Interviewer: What surface of the target does this antibody Fv cover?

Designer: A mostly helical patch, with neighbouring loops and the N-terminus, on a RelE/StbE family type II toxin-antitoxin mRNA interferase toxin from Nephila pilipes. All structures and effects of sequence changes here are inferred by computation, not measured.

Interviewer: The target's sequence is MVLALHFATKRVRQSLHDFPVRIQRKFEDSLSLLRIDPFAGKRLTGKLAGYWSMRVTHSCRILYTFDSETLCVHRMAYHKRAYQ

The starting Fv is VH: EVQLQESGPSLVKPSQTLSLTCSVTGDSIANDYWSWIRKFPGNKLEYMGYILPTGSTSYHPSLKSRISITRDTSKNQHYLQLSSVTTEDTATYYCANLSLEYWGEGTLVTVSA VL: DIVLTQSPATLSVTPGDSVSLSCRASQSVDKSLHWYQQKSHESPRLLIKYASTRLSGIPSRFSGSGSGTDFTLSINSVETEDFGMYFCQQYSGGLFTFGGGTKLEIK

A model of the two together, with the target as the first chain:
Amino acid sequence: MVLALHFATKRVRQSLHDFPVRIQRKFEDSLSLLRIDPFAGKRLTGKLAGYWSMRVTHSCRILYTFDSETLCVHRMAYHKRAYQ
Amino acid sequence: EVQLQESGPSLVKPSQTLSLTCSVTGDSIANDYWSWIRKFPGNKLEYMGYILPTGSTSYHPSLKSRISITRDTSKNQHYLQLSSVTTEDTATYYCANLSLEYWGEGTLVTVSA
Amino acid sequence: DIVLTQSPATLSVTPGDSVSLSCRASQSVDKSLHWYQQKSHESPRLLIKYASTRLSGIPSRFSGSGSGTDFTLSINSVETEDFGMYFCQQYSGGLFTFGGGTKLEIK
């Protein structure tokens, strides 16, 4: 059972290419793992309640949501920008 | 229906490299993620590592210097190599997909002089 | 590393009894906690994923509960085919760990 991958906007999908190739691979690997187990990330609270975050590197994060069929990526960014 | 089958030698001498093959039928290995697990005498399970479709690997820290997981998509096989084995590596070795929903039958490997 | 502690190590029961098996994580894993059964001479079999989601084909007498650090696998009215080892397993950030297992055996 592997969740379908969806990006919230075209810009979110394209943002992956803003990173160095080594980091792009780490995002892709993290997304593959989240499609198998979306609970492996961190559930967010407060103003971001309902969202989840996955650490890709020390400094990079994925902001996402999911349901029983789909993993939706809302942002791929360096940590300080992931929640803006 | 996905099926996995381990193959390789059942006896390996200390200091040698243990090499196992996992053959997959009913699906392509390019479509899933593949892992190796072992069960020690005494019923303890250890997750050894995995390989992703990108070719990226991740290994248990205690094995990182001795383990290699590779694949050949044209043969629909993935492989485990564990170098410098000792008697403490005696275990039943399983291959599985990453989510651990599909497992091979397991193969007992004994490390003995 | 996240440590999963299963208790009891062994549980001796008579068919028809209802039992609960415990798994405790050293840090929160939310619902990233999965349960496996391994009978003698068989490969492990996934029973429950995401703490409480039973896989297709798994008897309804098996149920899982919990979130965070404390998890329970319940077997309502144990049947003779249920004896064997039960393992919890978690996946967090690319690291997989198994609990030490609970042996369910006939009294």

How do we name positions?

Designer: Sequentially along each chain, with HC for heavy and LC for light. Residues without either label are the target's. Each variant is built on the reference, the best design so far.

Interviewer: Take LC H34->R. That CDR-L1 histidine hydrogen-bonds to D37.

Designer: It comes out far behind in the prediction, so the starting design remains the reference. No reliable binding mode emerges. Despite its complementary charge, the long, flexible arginine may not fit beside D37.

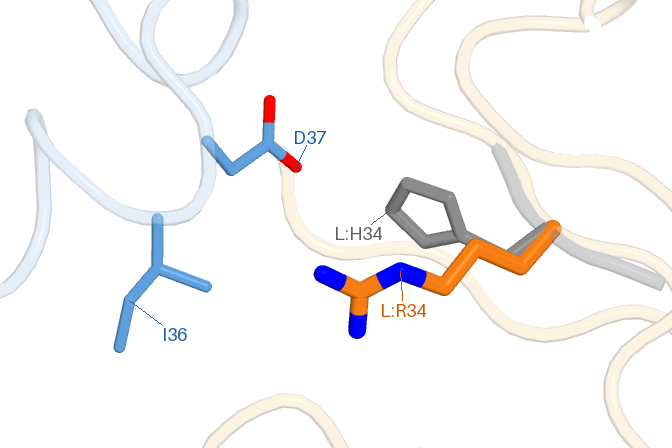
LC H34->R overlaid on the earlier pose near I36 and D37, with the old side chain gray, the new orange and target residues blue. Here and below, any dashes link polar atoms that lie close in one sampled model; the description keeps to bonds found in a majority of the models.

Interviewer: What about HC Y33->S? This CDR-H1 tyrosine hydrogen-bonds to the target's S32 and rests against it and I36.

Designer: That is predicted to improve binding and becomes the reference. Serine makes no lasting contact, and HC E101 loses its hydrogen bond to M1. Lost contacts don't explain a gain, though the ring may have crowded the helix.

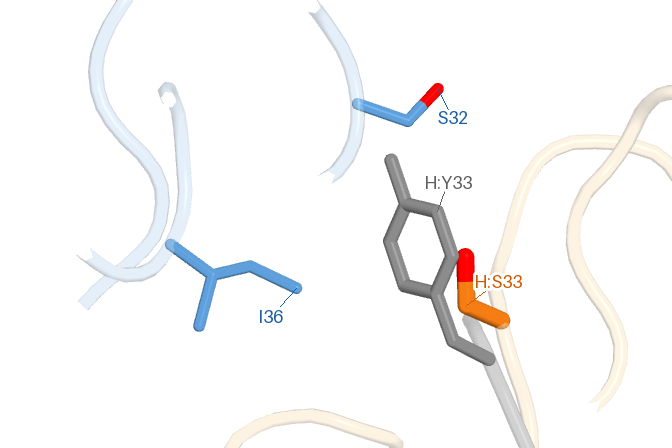
HC Y33->S beside the target's S32 and I36.

Interviewer: LC K49->R changes a framework lysine lying against M1.

Designer: The variant is predicted to bind better, and it carries forward. Arginine hydrogen-bonds to the M1 backbone, which may help secure the terminus, although HC S56 loses its bond to R25.

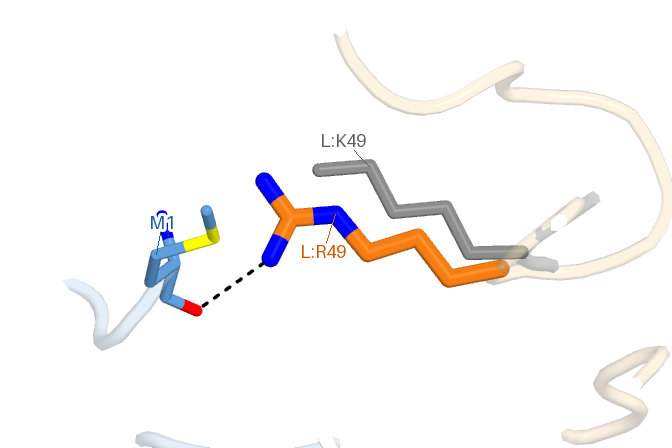
LC K49->R next to M1.

Interviewer: And LC K31->L, where the CDR-L1 lysine leans on F39?

Designer: It is expected to hurt, so lysine stays. Leucine still meets F39, which suggests that lysine's charge or reach supplies something beyond that contact.

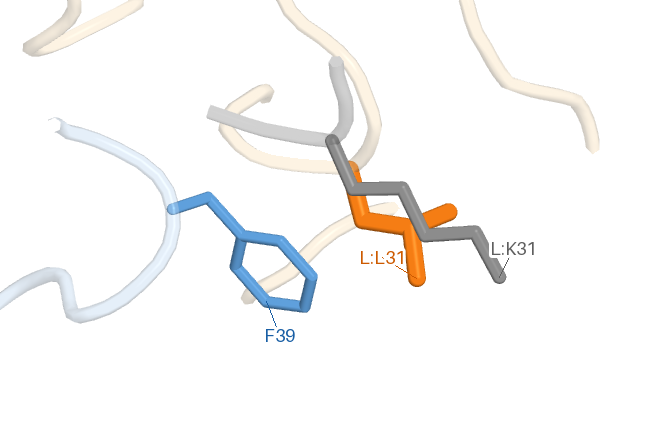
LC K31->L next to F39.

Interviewer: Next door is LC S32->N. The serine hydrogen-bonds to D37 and touches F39.

Designer: This is predicted to impair binding severely and is dropped. The complex has no dependable predicted arrangement. Perhaps only a small hydrogen-bond donor fits here.

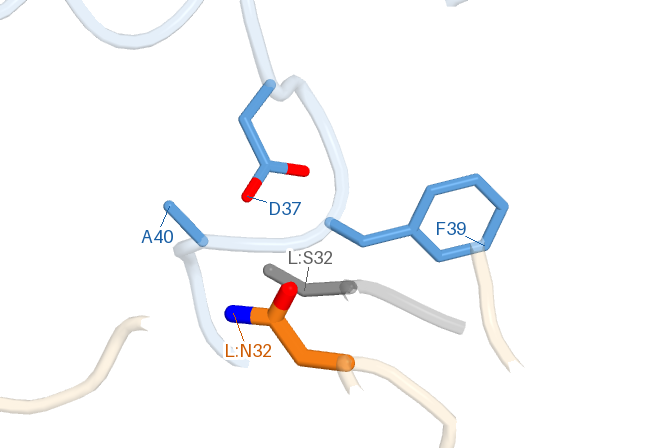
LC S32->N with D37, F39 and A40.

Interviewer: How does LC R49->Q fare, given the arginine's bond to the M1 backbone?

Designer: The prediction is essentially level, and the reference keeps arginine. Glutamine only grazes M1, and HC T54 loses some packing against D29. So the backbone bond looks dispensable and may not explain arginine's earlier gain.

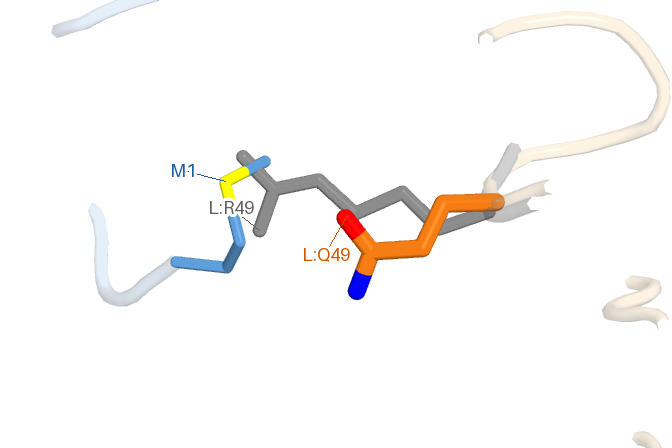
LC R49->Q next to M1.

Interviewer: LC H34->Y revisits the histidine bonded to D37.

Designer: Tyrosine comes out ahead in the prediction and joins the reference. It keeps a hydrogen bond to D37 and also packs against it. Elsewhere, HC S56 regains its bond to R25 and HC E101 slips off M1. A rigid, neutral ring seems to position a donor here better than arginine can.

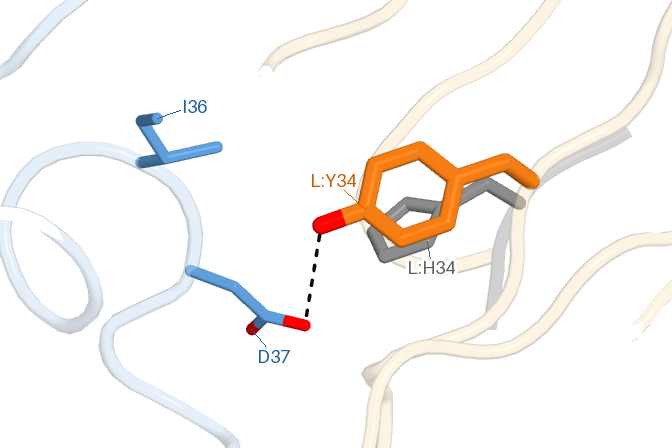
LC H34->Y with I36 and D37.

Interviewer: Consider LC Y50->L + LC Y91->I. The first, in CDR-L2, bonds to the I36 backbone and covers D37, P38 and F39. The second, in CDR-L3, touches D37.

Designer: The pair is predicted to bind worse and is set aside. Leucine retains D37 and F39 but loses P38 and the hydrogen bond. Isoleucine still touches D37, and LC D30 picks up F39. The lost tyrosine contacts are a plausible cause, but either substitution could contribute.

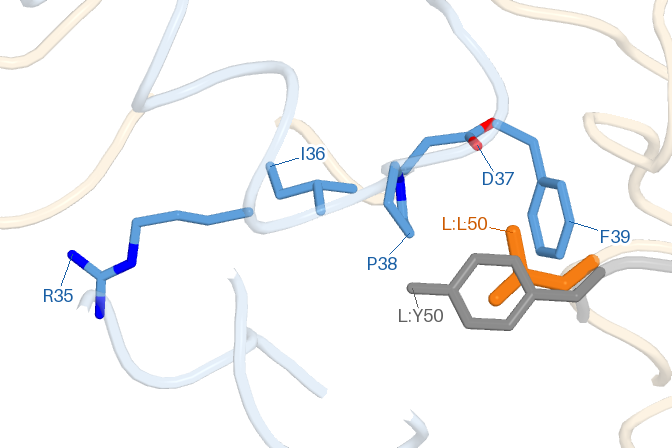
LC Y50->L with R35, I36, D37, P38 and F39.

Interviewer: Then HC E101->W + LC Y91->F? In this reference the CDR-H3 glutamate bonds to the M1 backbone, and the tyrosine lies against D37.

Designer: Together they are expected to help, and both carry forward. Tryptophan rests on M1, while phenylalanine touches L33 as well as D37. Extra nonpolar contact may be the reason, though neither substitution can be credited alone.

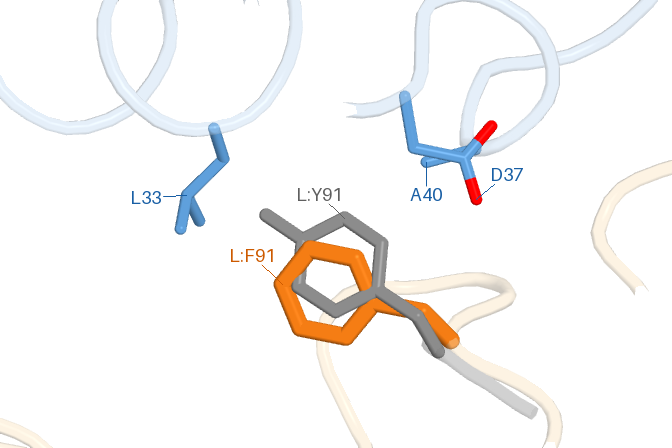
LC Y91->F with L33, D37 and A40.

Interviewer: LC F91->K replaces that ring on L33 and D37.

Designer: Lysine is predicted to improve binding, giving a new reference. It touches only D37, while LC R49 gains packing on M1. A positive charge near the aspartate is probably favorable, although no salt bridge is modelled.

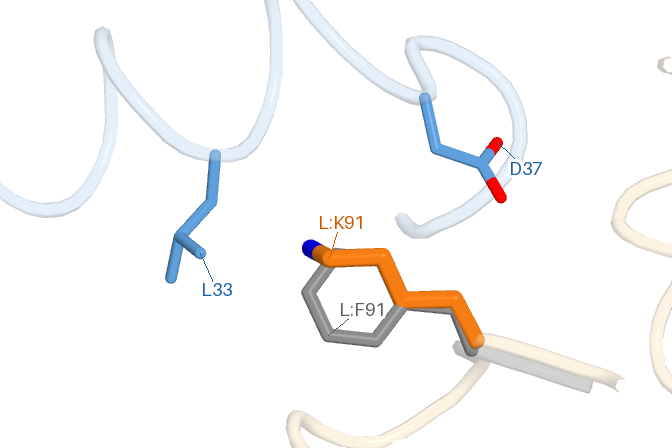
LC F91->K with L33 and D37.

Interviewer: What happens with HC L98->S? This CDR-H3 leucine sits against I36.

Designer: It falls far behind in the prediction, and leucine stays. No trustworthy docking emerges. Serine is probably too small and polar to cover the isoleucine.

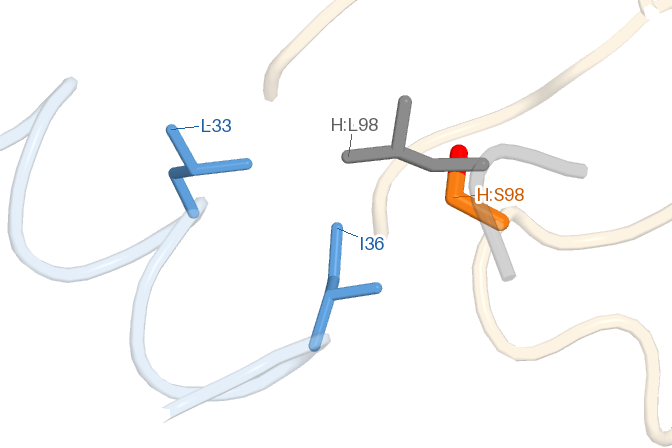
HC L98->S with L33 and I36.

Interviewer: And LC K91->H, at the lysine touching D37?

Designer: The variant is predicted to bind much worse and is discarded. Histidine still touches D37, so contacts don't explain the drop. Losing the charge may contribute, since histidine is mostly neutral, but neutral rings were tolerated here earlier.

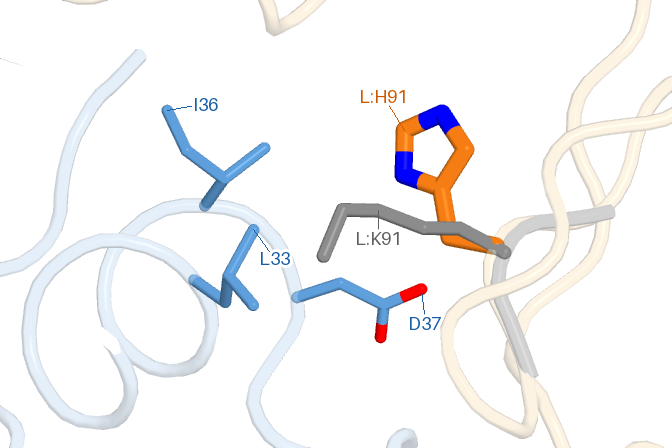
LC K91->H with L33, I36 and D37.

Interviewer: HC L52->M + LC K91->I pairs a CDR-H2 leucine on D29 with that same lysine on D37.

Designer: The combination is expected to hurt, so the reference stands. Methionine reaches D29 and the target's S32, and isoleucine keeps D37. LC F96 takes over L33 from HC Y50, while HC T54 loses its backbone bond to R25 and its packing on D29. Either the disturbed loop or the missing charge could be responsible.

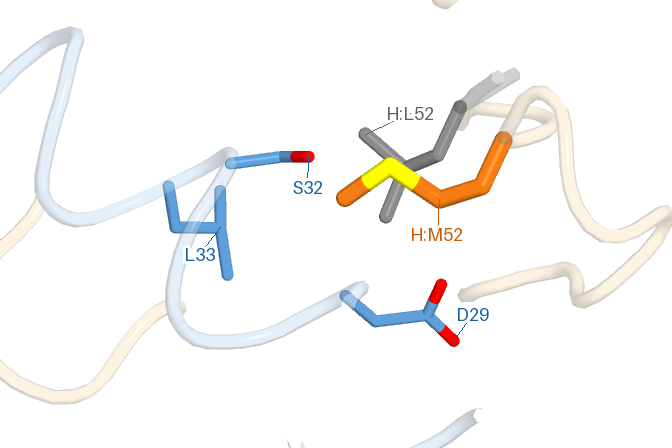
HC L52->M with the target's D29, S32 and L33.

Interviewer: How about HC L52->V + HC T54->R? The leucine touches D29, and the threonine packs against and hydrogen-bonds to both R25 and D29.

Designer: They are predicted to impair binding sharply, and neither is kept. Valine stays on D29, but arginine turns to E28 and forms a salt bridge. HC S56 loses R25, L33 again passes from HC Y50 to LC F96, and LC G93 gains a backbone bond with A40. The new bonds apparently can't replace the network around R25 and D29, though valine may share the blame.

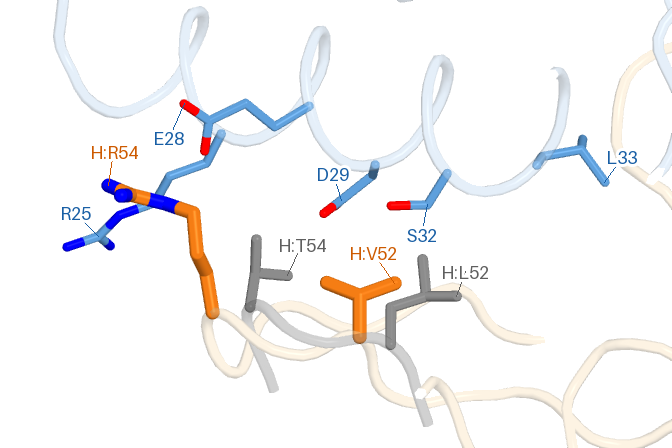
HC L52->V + HC T54->R with the target's R25, E28, D29, S32 and L33.

Interviewer: HC L98->R returns to the leucine on I36.

Designer: It lands far behind in the prediction, leaving the reference unchanged. As with serine, no credible placement emerges. Both a small polar residue and a long charged one fare badly, which suggests a need for hydrophobic contact.

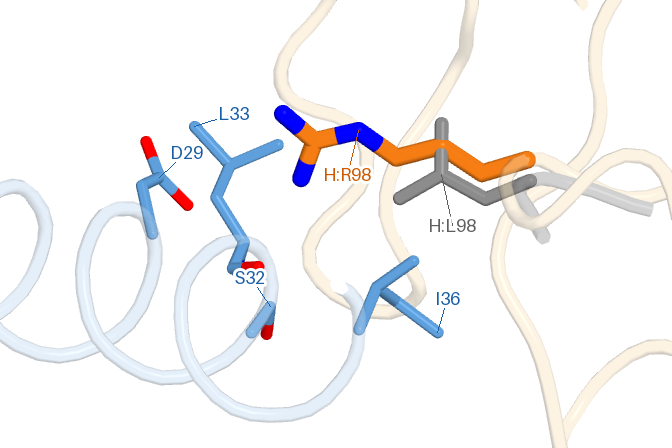
HC L98->R overlaid on the earlier pose with the target's D29, S32, L33 and I36.

Interviewer: What of LC K31->S, at the lysine against F39?

Designer: That is expected to hurt a great deal, so lysine remains. Serine still touches F39, while LC R49 loses its packing on M1. Those contacts hardly account for the drop. Leucine and serine both lack lysine's length and charge, and either property might matter.

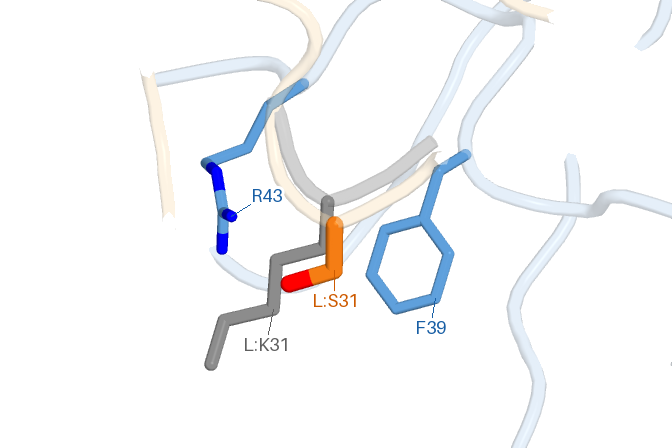
LC K31->S with F39 and R43.

Interviewer: And HC S99->G, where the CDR-H3 serine touches I36?

Designer: Predicted binding is about unchanged, and serine is retained. Glycine scarcely reaches I36, and HC T54 loses packing on D29. HC W101 gains contact with V2 and I36, perhaps compensating.

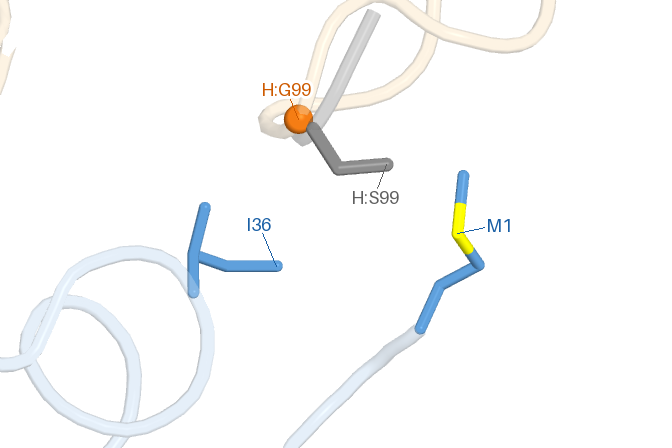
HC S99->G with M1 and I36.

Interviewer: Which design is best overall?

Designer: The one carrying HC Y33->S + HC E101->W + LC H34->Y + LC K49->R + LC Y91->K. It comes out far ahead of the start in the prediction, with a confidently modelled interface.

Its sequence is VH: EVQLQESGPSLVKPSQTLSLTCSVTGDSIANDSWSWIRKFPGNKLEYMGYILPTGSTSYHPSLKSRISITRDTSKNQHYLQLSSVTTEDTATYYCANLSLWYWGEGTLVTVSA VL: DIVLTQSPATLSVTPGDSVSLSCRASQSVDKSLYWYQQKSHESPRLLIRYASTRLSGIPSRFSGSGSGTDFTLSINSVETEDFGMYFCQQKSGGLFTFGGGTKLEIK

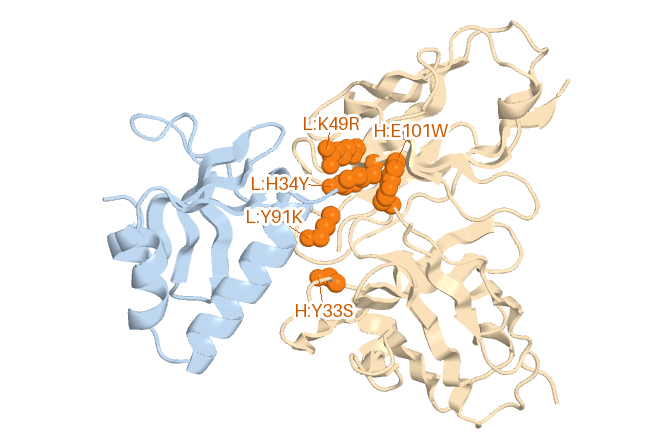
The whole final complex, with the target pale blue, the binder pale orange and side chains that differ from the start as orange spheres.

Interviewer: So what does this target want from a binder?

Designer: The predictions favor surrounding D37 with a small donor at LC S32, an aromatic donor at LC Y34 and a positive side chain at LC K91. They favor hydrophobic HC L98 against I36, and lysine at LC K31 beside F39. Judging from paired substitutions, they also favor keeping LC Y50 across I36 to F39, and HC L52 and HC T54 at the helix, where HC T54 and HC S56 offer hydroxyls around R25 and D29. LC D30 forms a salt bridge with R43, but its importance is untested.

Serine is preferred to tyrosine at HC S33, and arginine to lysine at LC R49, where glutamine does about as well. HC S99 tolerates glycine. The predictions argue against polar replacements for HC L98, asparagine for LC S32, histidine for LC K91 and shorter, neutral residues for LC K31. Charge also seems to need the right placement: near the same D37, lysine is expected to help at LC position 91, while arginine is expected to hurt badly at LC position 34.